# Interface substitutions in a minibinder against an HTH hxlR-type protein

The target is an HTH hxlR-type domain-containing protein from Actinomycetes.

Target sequence: MVLRSDWSERPCPIARGINAVGDPWVLLILRELVAGVYRFDQIREQIGAAENILAKRLKHMVEEGLAVRAPYQDGSQRRFEYFPTQAGADALPILHAYSLWAEKHTPSESHGSRLGIICRGCGQESSTGESCSNCGVGLTTKTVSWIRPTDEDHSPRPLTDLVV

Starting minibinder: SEEEAEELIDEAARIVVDFQRNPDPDDAQDRAFLRRLENILDRIYEIVGGSSIEYRNMKRILEQQLKNYEERARERAAQ

Folding the sequences together gives this model.
């Protein structure tokens, strides 16, 4: 199945959204960036992408204004970190929609196979992705913690504070 | 040169990220940060022009930082 055709000239806003974030690797990278994973090698380890695939997708995300690249020194080597822009962070409801849809329609028999969406305003898990199902506050990187299925520790972890 | 613009873009990005690590900037720190970022953006514009994707993306980042400043200024005034 191919969702990587150029959709940028279509009038439909859904199609324009697909052009920006509708690539599987872009969505998985966004998941890592909002979770506070900023370094190339760490992102690569988390998503399992080949190096050239990750580099190409990060370039696309920077060009689309979803992420920004920032240099840092690793010993004598200049390396890069990637941080979500506000446009990238605003994809959080899209990530939540994927997770909630998949939980309902692609269920796993694994007990820990779901993403816990925890509202930091009230401390309770939300059953909805854009606003808390319990207290109604908007769910953003500032107000959400995740309990990820791959973490050994089931403690909630706040999403990133570094949105540029 | 385009290489010079790339270095300015990288510098601006690092400055923004590092400033975000300050949990409670005062108004003077905010204004100094914004002036520094604006100066770098002007230099990028001089090299690559206003139609450059790199310039437009950095301009959007500046616009977001201005919104963040306005929010913090309102919060400080409300205390």
């Amino acid at each position: 199945m191919v969702l990587r055709s150029d959709w940028s000239e279509r009038p439909c806003p859904i199609a324009r959204g697909i052009n920006a974030v509708g690539d599987p690797w872009v969505l998985l990278i966004l998941r890592e960036l909002v979770a506070g994973v900023y370094r190339f090698d760490q992102i690569r380890e988390q998503i399992g992408a080949a190096e050239n695939i990750l580099a190409k997708r990060l370039k696309h995300m920077v060009e689309e204004g979803l992420a920004v690249r920032a240099p840092y020194q690793d010993g004598s080597q200049r390396r890069f970190e990637y941080f979500p822009t506000q446009a990238g962070a605003d994809a959080l409801p899209i990530l939540h929609a994927y997770s909630l849809w998949a939980e309902k329609h692609t269920p796993s028999e694994s007990h820990g196979s779901r993403l816990g969406i925890i509202c930091r305003g009230c401390g309770q898990e939300s059953s909805t992705g854009e606003s808390c199902s319990n207290c109604g506050v908007g769910l953003t990187t500032k107000t959400v913690s995740w309990i990820r299925p791959t973490d050994e520790d089931h403690s909630p972890r706040p999403l990133t504070d570094l949105v540029v | 040169s385009e290489e010079e613009a790339e270095e300015l873009i990288d510098e601006a990005a690092r400055i923004v990220v590092d400033f975000q690590r300050n949990p409670d900037p005062d108004d003077a720190q905010d204004r100094a940060f914004l002036r520094r970022l604006e100066n770098i953006l002007d230099r990028i514009y001089e090299i690559v022009g206003g139609s450059s994707i790199e310039y437009r993306n950095m301009k959007r980042i500046l616009e977001q930082q201005l919104k963040n400043y306005e929010e913090r200024a309102r919060e400080r005034a409300a205390q």

All structures and effects on binding described here are computed predictions, and none has been measured.

## Helix 1 and the target's strands

The first variant, V17->A + Q20->M + Q65->L in the binder, is predicted to destabilize the complex greatly. On helix 1, A17 still meets target F83, but with less nonpolar surface. M20 loses the glutamine's hydrogen bond to the backbone of target V163, and L65 on helix 3 makes no lasting contact. Either helix 1 change could explain the loss, and the starting design remains the incumbent, the best so far.

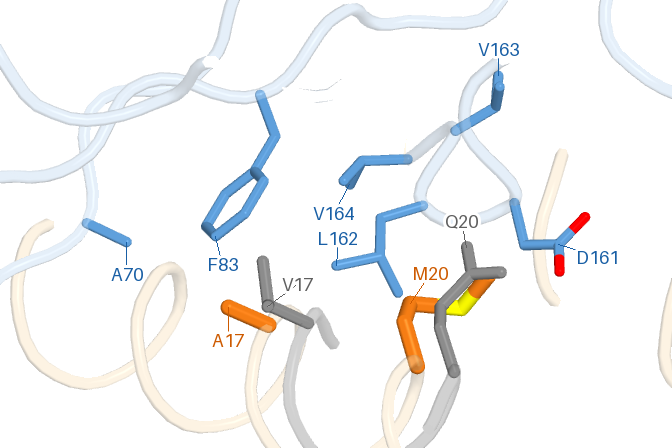
V17->A and Q20->M near target F83, L162 and V163, with old side chains gray, new ones orange and target residues blue. Only one of the repeated predictions is pictured each time, with dashes for its possible hydrogen bonds; the text counts only contacts that most of the models share.

A13->L + V17->T + E71->R is also predicted to be strongly destabilizing. The variant cannot be placed reliably on the target, so its contacts are unknown. Leucine may crowd the spot where A13 rests against target A70, and threonine would bring a hydroxyl up to target F83.

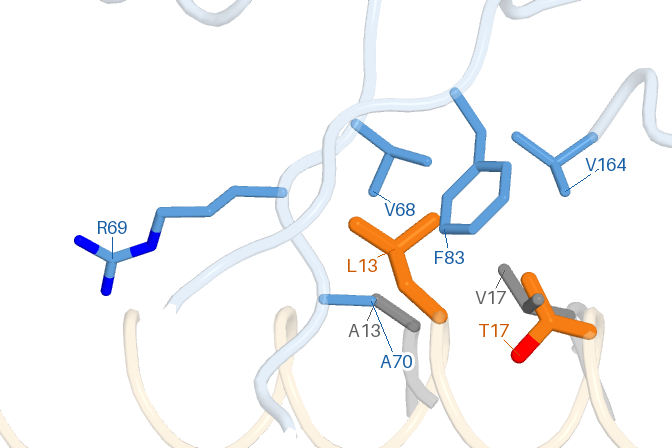
A13->L and V17->T, overlaid on the incumbent's pose, near target A70 and F83.

With D10->E + R21->Q + I61->L, predicted stability is essentially unchanged. E10 keeps the salt bridge to target R69 but gives up target R78 and P71, Q21 only grazes target L162, and position 61 shifts from target V68 to V164. New packing by binder A13, R14 and Q20 may offset the losses.

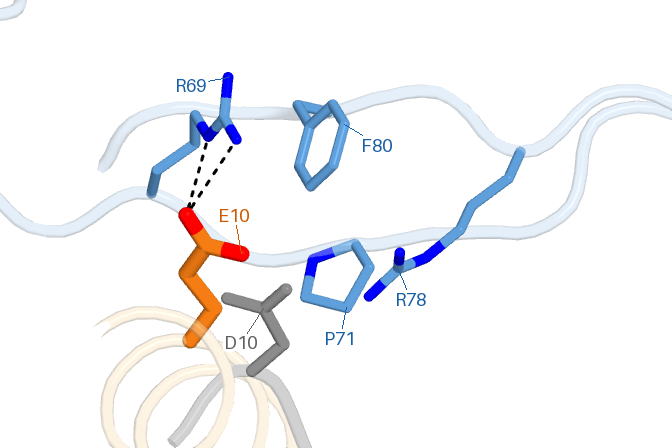
D10->E beside target R69, P71 and R78.

A large predicted destabilization follows V17->L + Q20->D + N57->I, and no reliable binding mode emerges. In the incumbent, Q20 hydrogen-bonds to the backbone of target V163, and N57 to that of target V62 and E63. Neither aspartate nor isoleucine can replace an amide as a donor, although the altered shape at position 17 could matter as much.

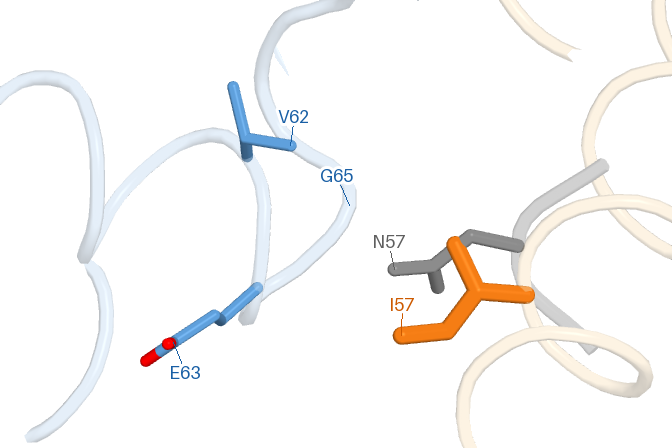
N57->I, superposed on the incumbent's pose, near target V62, E63 and G65.

E6->R + R14->H + V17->A is predicted to destabilize the complex severely, and its pose is uncertain. Arginine would put a positive charge where E6 pairs with target R69. Histidine is shorter than R14 and mostly neutral, so it is unlikely to preserve both the salt bridge to target E81 and the hydrogen bond to the backbone of target P71. These effects cannot be separated from that of A17.

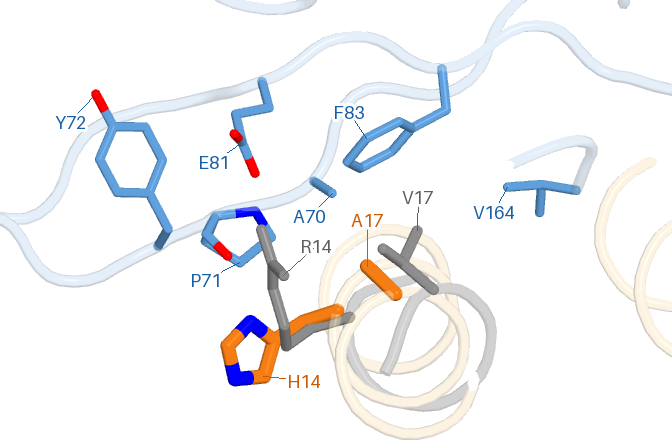
R14->H and V17->A near target P71, E81 and F83.

## The patch around target F83

On its own, V17->F is predicted to destabilize the complex greatly. Valine lies against target F83, whereas the phenylalanine variant finds no dependable pose. Aromatic rings often pack well together, but there is probably too little room for a second one here.

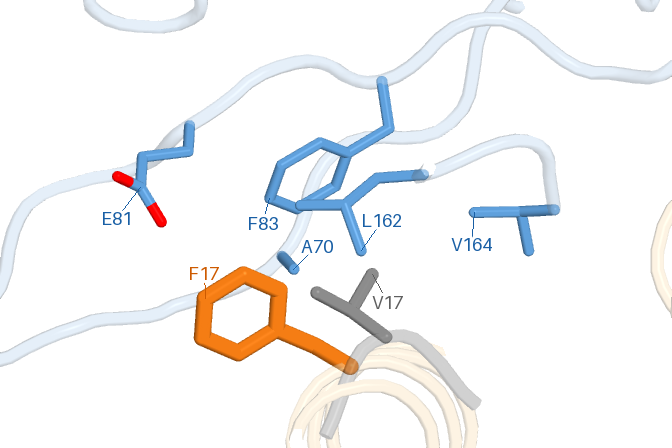
V17->F among target A70, F83, L162 and V164.

D10->N + V17->I + I61->V leaves predicted stability about where it was. I17 retains target F83 and also reaches target L162 and V164. The neutral N10 touches target R69 but forms no salt bridge, and V61 trades target V68 for V164. Isoleucine, beta-branched like valine, appears acceptable at position 17, though gains and losses may be cancelling.

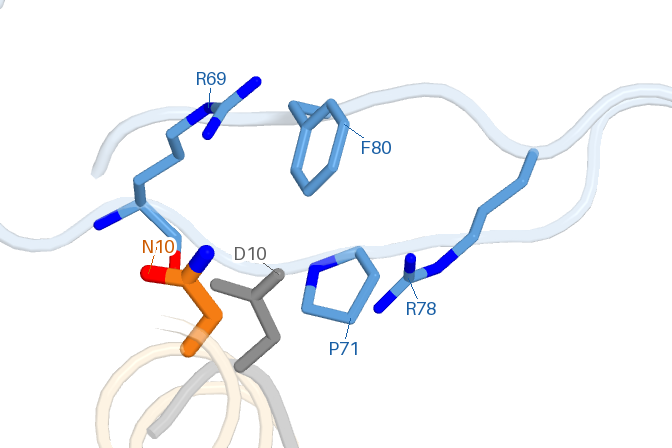
D10->N beside target R69, P71 and R78.

The single substitution V17->T produces a large predicted destabilization. T17 still contacts target F83, while binder N57 loses its hydrogen bond to the backbone of target E63. Because threonine has nearly the shape of valine, the likely cost is burying a hydroxyl against a nonpolar surface.

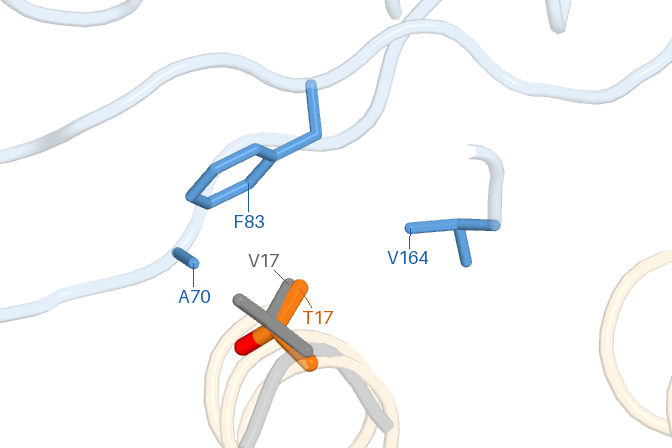
V17->T near target A70, F83 and V164.

## Polar contacts and the target's C-terminal tail

Q64->S is predicted neither to stabilize nor to destabilize the complex appreciably. Glutamine rests against target Q86, while the shorter serine only brushes target Q86 and V164. Elsewhere, binder D10 gains packing but loses its salt bridge to target R78. A long side chain seems dispensable at position 64, and the starting design is still the incumbent.

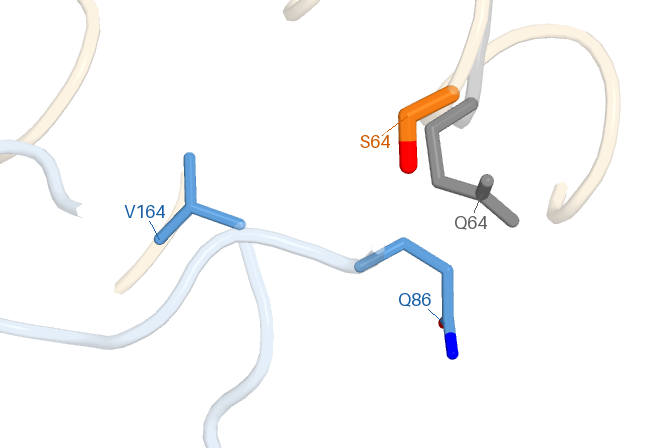
Q64->S near target Q86 and V164.

D10->S is predicted to stabilize the complex and gives a new incumbent. Aspartate forms salt bridges with target R69 and R78. Serine instead hydrogen-bonds to and lies against target R69, and binder E7, one helical turn away, takes over both bridges. Binder A13 gains a contact with target V68 as I61 loses it. Removing one acid from a crowded acidic stretch may let its neighbor engage the arginines more favorably.

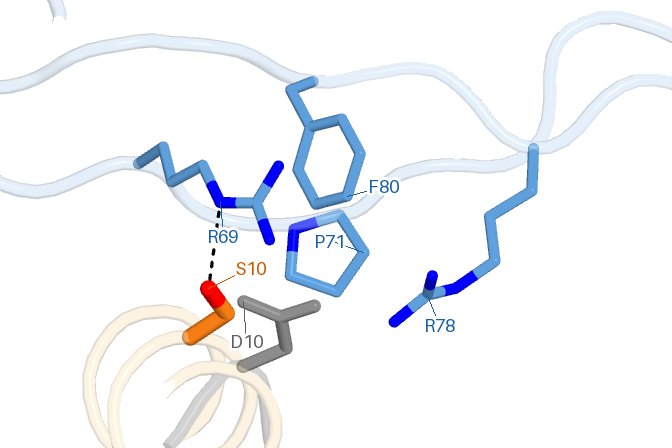
D10->S beside target R69, P71 and R78.

Adding Q20->L + I53->K + Q64->N brings a further predicted stabilization, and all three are carried forward with S10. L20 gives up the hydrogen bond to the backbone of target V163 but offers target L162 a fully nonpolar partner. K53 keeps the isoleucine's contact with target E63 and adds a salt bridge to target E64, while N64 still meets target Q86. Hydrophobic packing and charge pairing are both plausible sources of the gain, but neither is isolated.

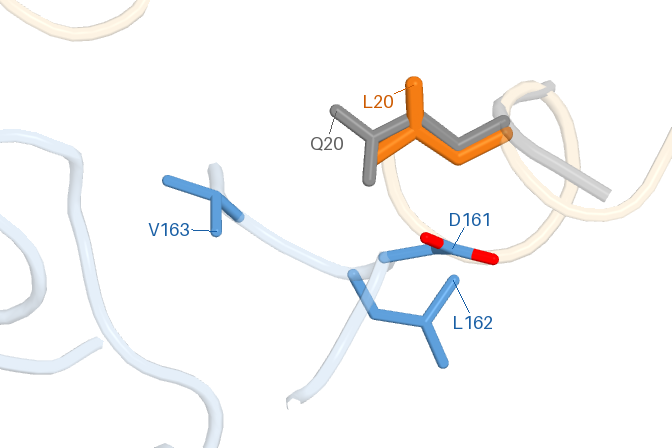
Q20->L near target D161, L162 and V163.

Against this incumbent, S10->D + R31->K + E54->Q makes little difference to predicted stability and is not retained. D10 regains its salt bridge to target R69 as binder E7 loses its own, consistent with the two acids competing. Positions 31 and 54 have no persistent target contact before or after. The contacts do not explain why reversing the serine substitution costs so little here.

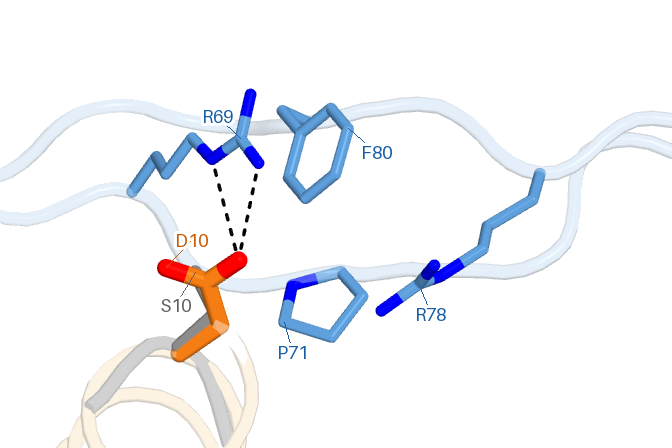
S10->D beside target R69, P71 and R78.

## The central face of helix 1

R14->K + R56->L + Q65->D is predicted to destabilize the complex. Lysine preserves the charge and still touches target P71, but loses the hydrogen bond to its backbone, the packing against target A70 and the salt bridge to target E81. Arginine's broad guanidinium group may be needed to serve several partners at once. Positions 56 and 65 lose only marginal contacts, but backbone hydrogen bonds from helix 3 also change, so K14 may not be solely responsible.

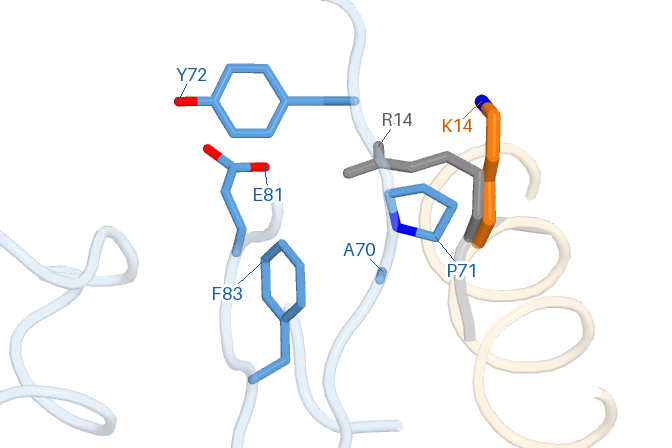
R14->K near target A70, P71 and E81.

Made alone, V17->A is predicted to destabilize the complex greatly. Alanine remains against target F83, yet binder N57 loses its backbone hydrogen bonds and N64 leaves target Q86. A new bond from binder Q65 to the backbone of target V163 evidently does not compensate. Valine's bulk may therefore help to seat helix 3 as well as fill the local space.

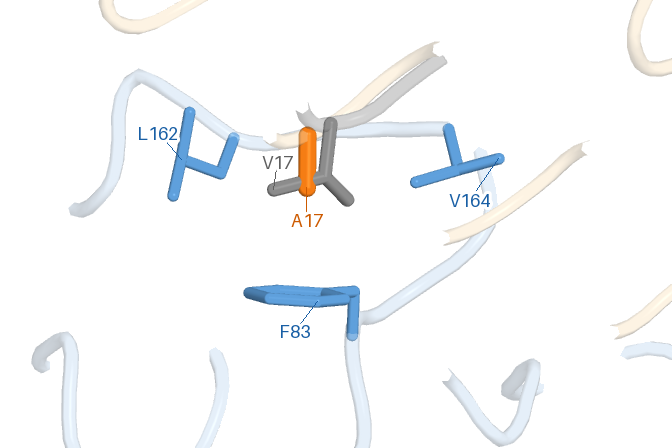
V17->A near target F83, L162 and V164.

For E7->D + L20->F + K53->E, the prediction is a strong destabilization. The shorter D7 no longer bridges to target R69 and R78. E53 loses contact with target E63 and E64, as expected of like charges, and nearby binder N57 loses its backbone bonds. F20 stays against target L162, but binder R21 no longer does. The lost salt bridges offer a likely explanation, although the larger ring may contribute.

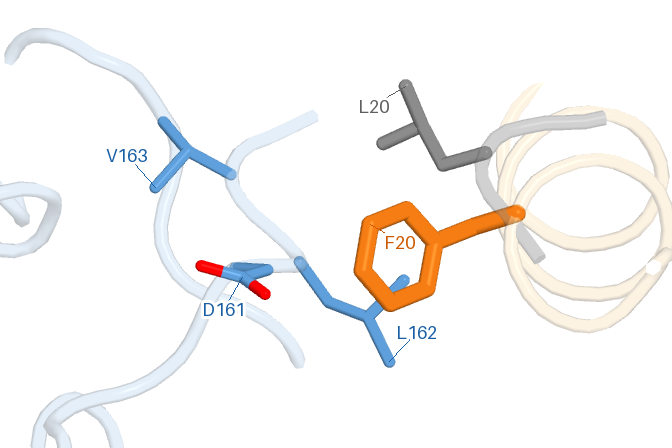
L20->F near target D161, L162 and V163.

## Helix 3 and the adjoining scaffold

R56->N + I61->M + Q65->M is predicted to make the complex less stable. M61 meets target V164 as isoleucine does, while positions 56 and 65 lose their glancing contacts. Binder N57 no longer bonds to the backbone of target V62 and E63, and N64 parts from target Q86, suggesting that the substitutions together shift helix 3.

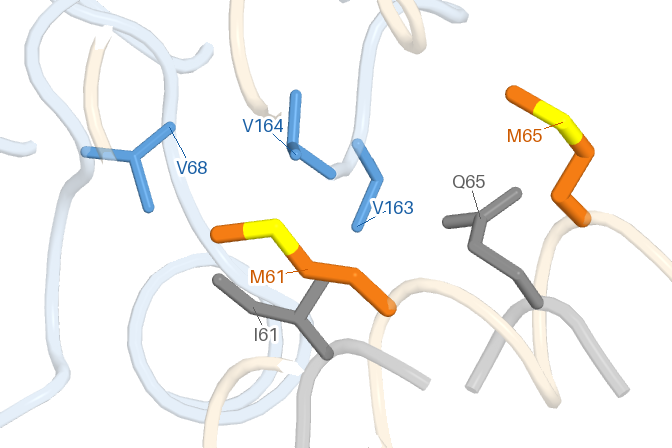
I61->M and Q65->M near target V68, V163 and V164.

I47->A has no appreciable effect on predicted stability, and the incumbent stands. Neither side chain at this helix 2 position makes a sustained contact with the target, which fits the neutral result.

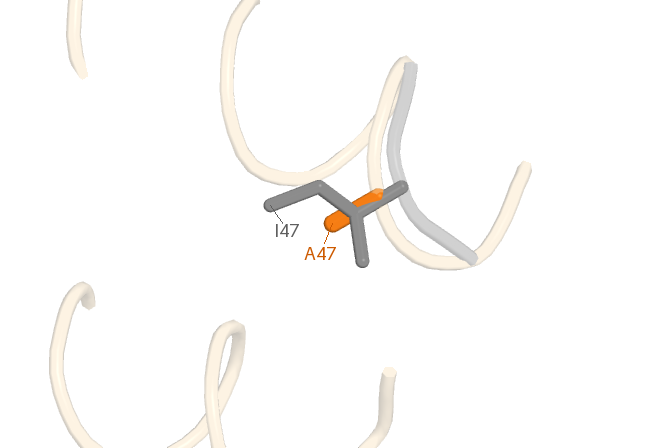
I47->A, with no target residue near enough to be drawn.

## What the target asks of a binder

The best design carries D10->S + Q20->L + I53->K + Q64->N and is predicted to form a far more stable complex than the starting design.

Final sequence: SEEEAEELISEAARIVVDFLRNPDPDDAQDRAFLRRLENILDRIYEIVGGSSKEYRNMKRILENQLKNYEERARERAAQ

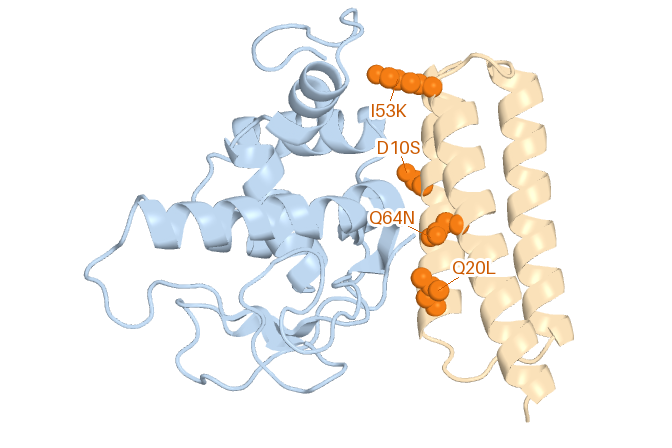
The whole final complex, with the target pale blue, the binder pale orange and side chains that differ from the start as orange spheres.

The predictions favor a nonpolar center on helix 1, most clearly a beta-branched hydrophobic residue at position 17 against target F83. Valine serves, and isoleucine is tolerated in combination, whereas alanine, threonine and phenylalanine are each strongly disfavored. Around it, A13 meets target V68 and A70, L20 and R21 meet target L162, and V16 joins I61 of helix 3 against target V164.

Beyond this center, the predictions favor complementary charges and hydrogen-bond donors, though the evidence comes mostly from combined substitutions. Glutamate at 7 reaches target R69 and R78, with serine at 10 a helpful neighbor whose advantage seems to depend on context. Arginine at 14 engages target E81 and the backbone of target P71, lysine at 53 pairs with target E64, and asparagine at 57 bonds to the backbone of target V62 and E63. Binder E71 also pairs with target K142 in the final model.

Binder positions 47 and 64 tolerate smaller side chains. The changes to avoid, by these predictions, are a marked shift in size or polarity at 17 and, less certainly, shortening E7, replacing R14, placing an acid at 53 or disturbing the hydrogen bonds of N57.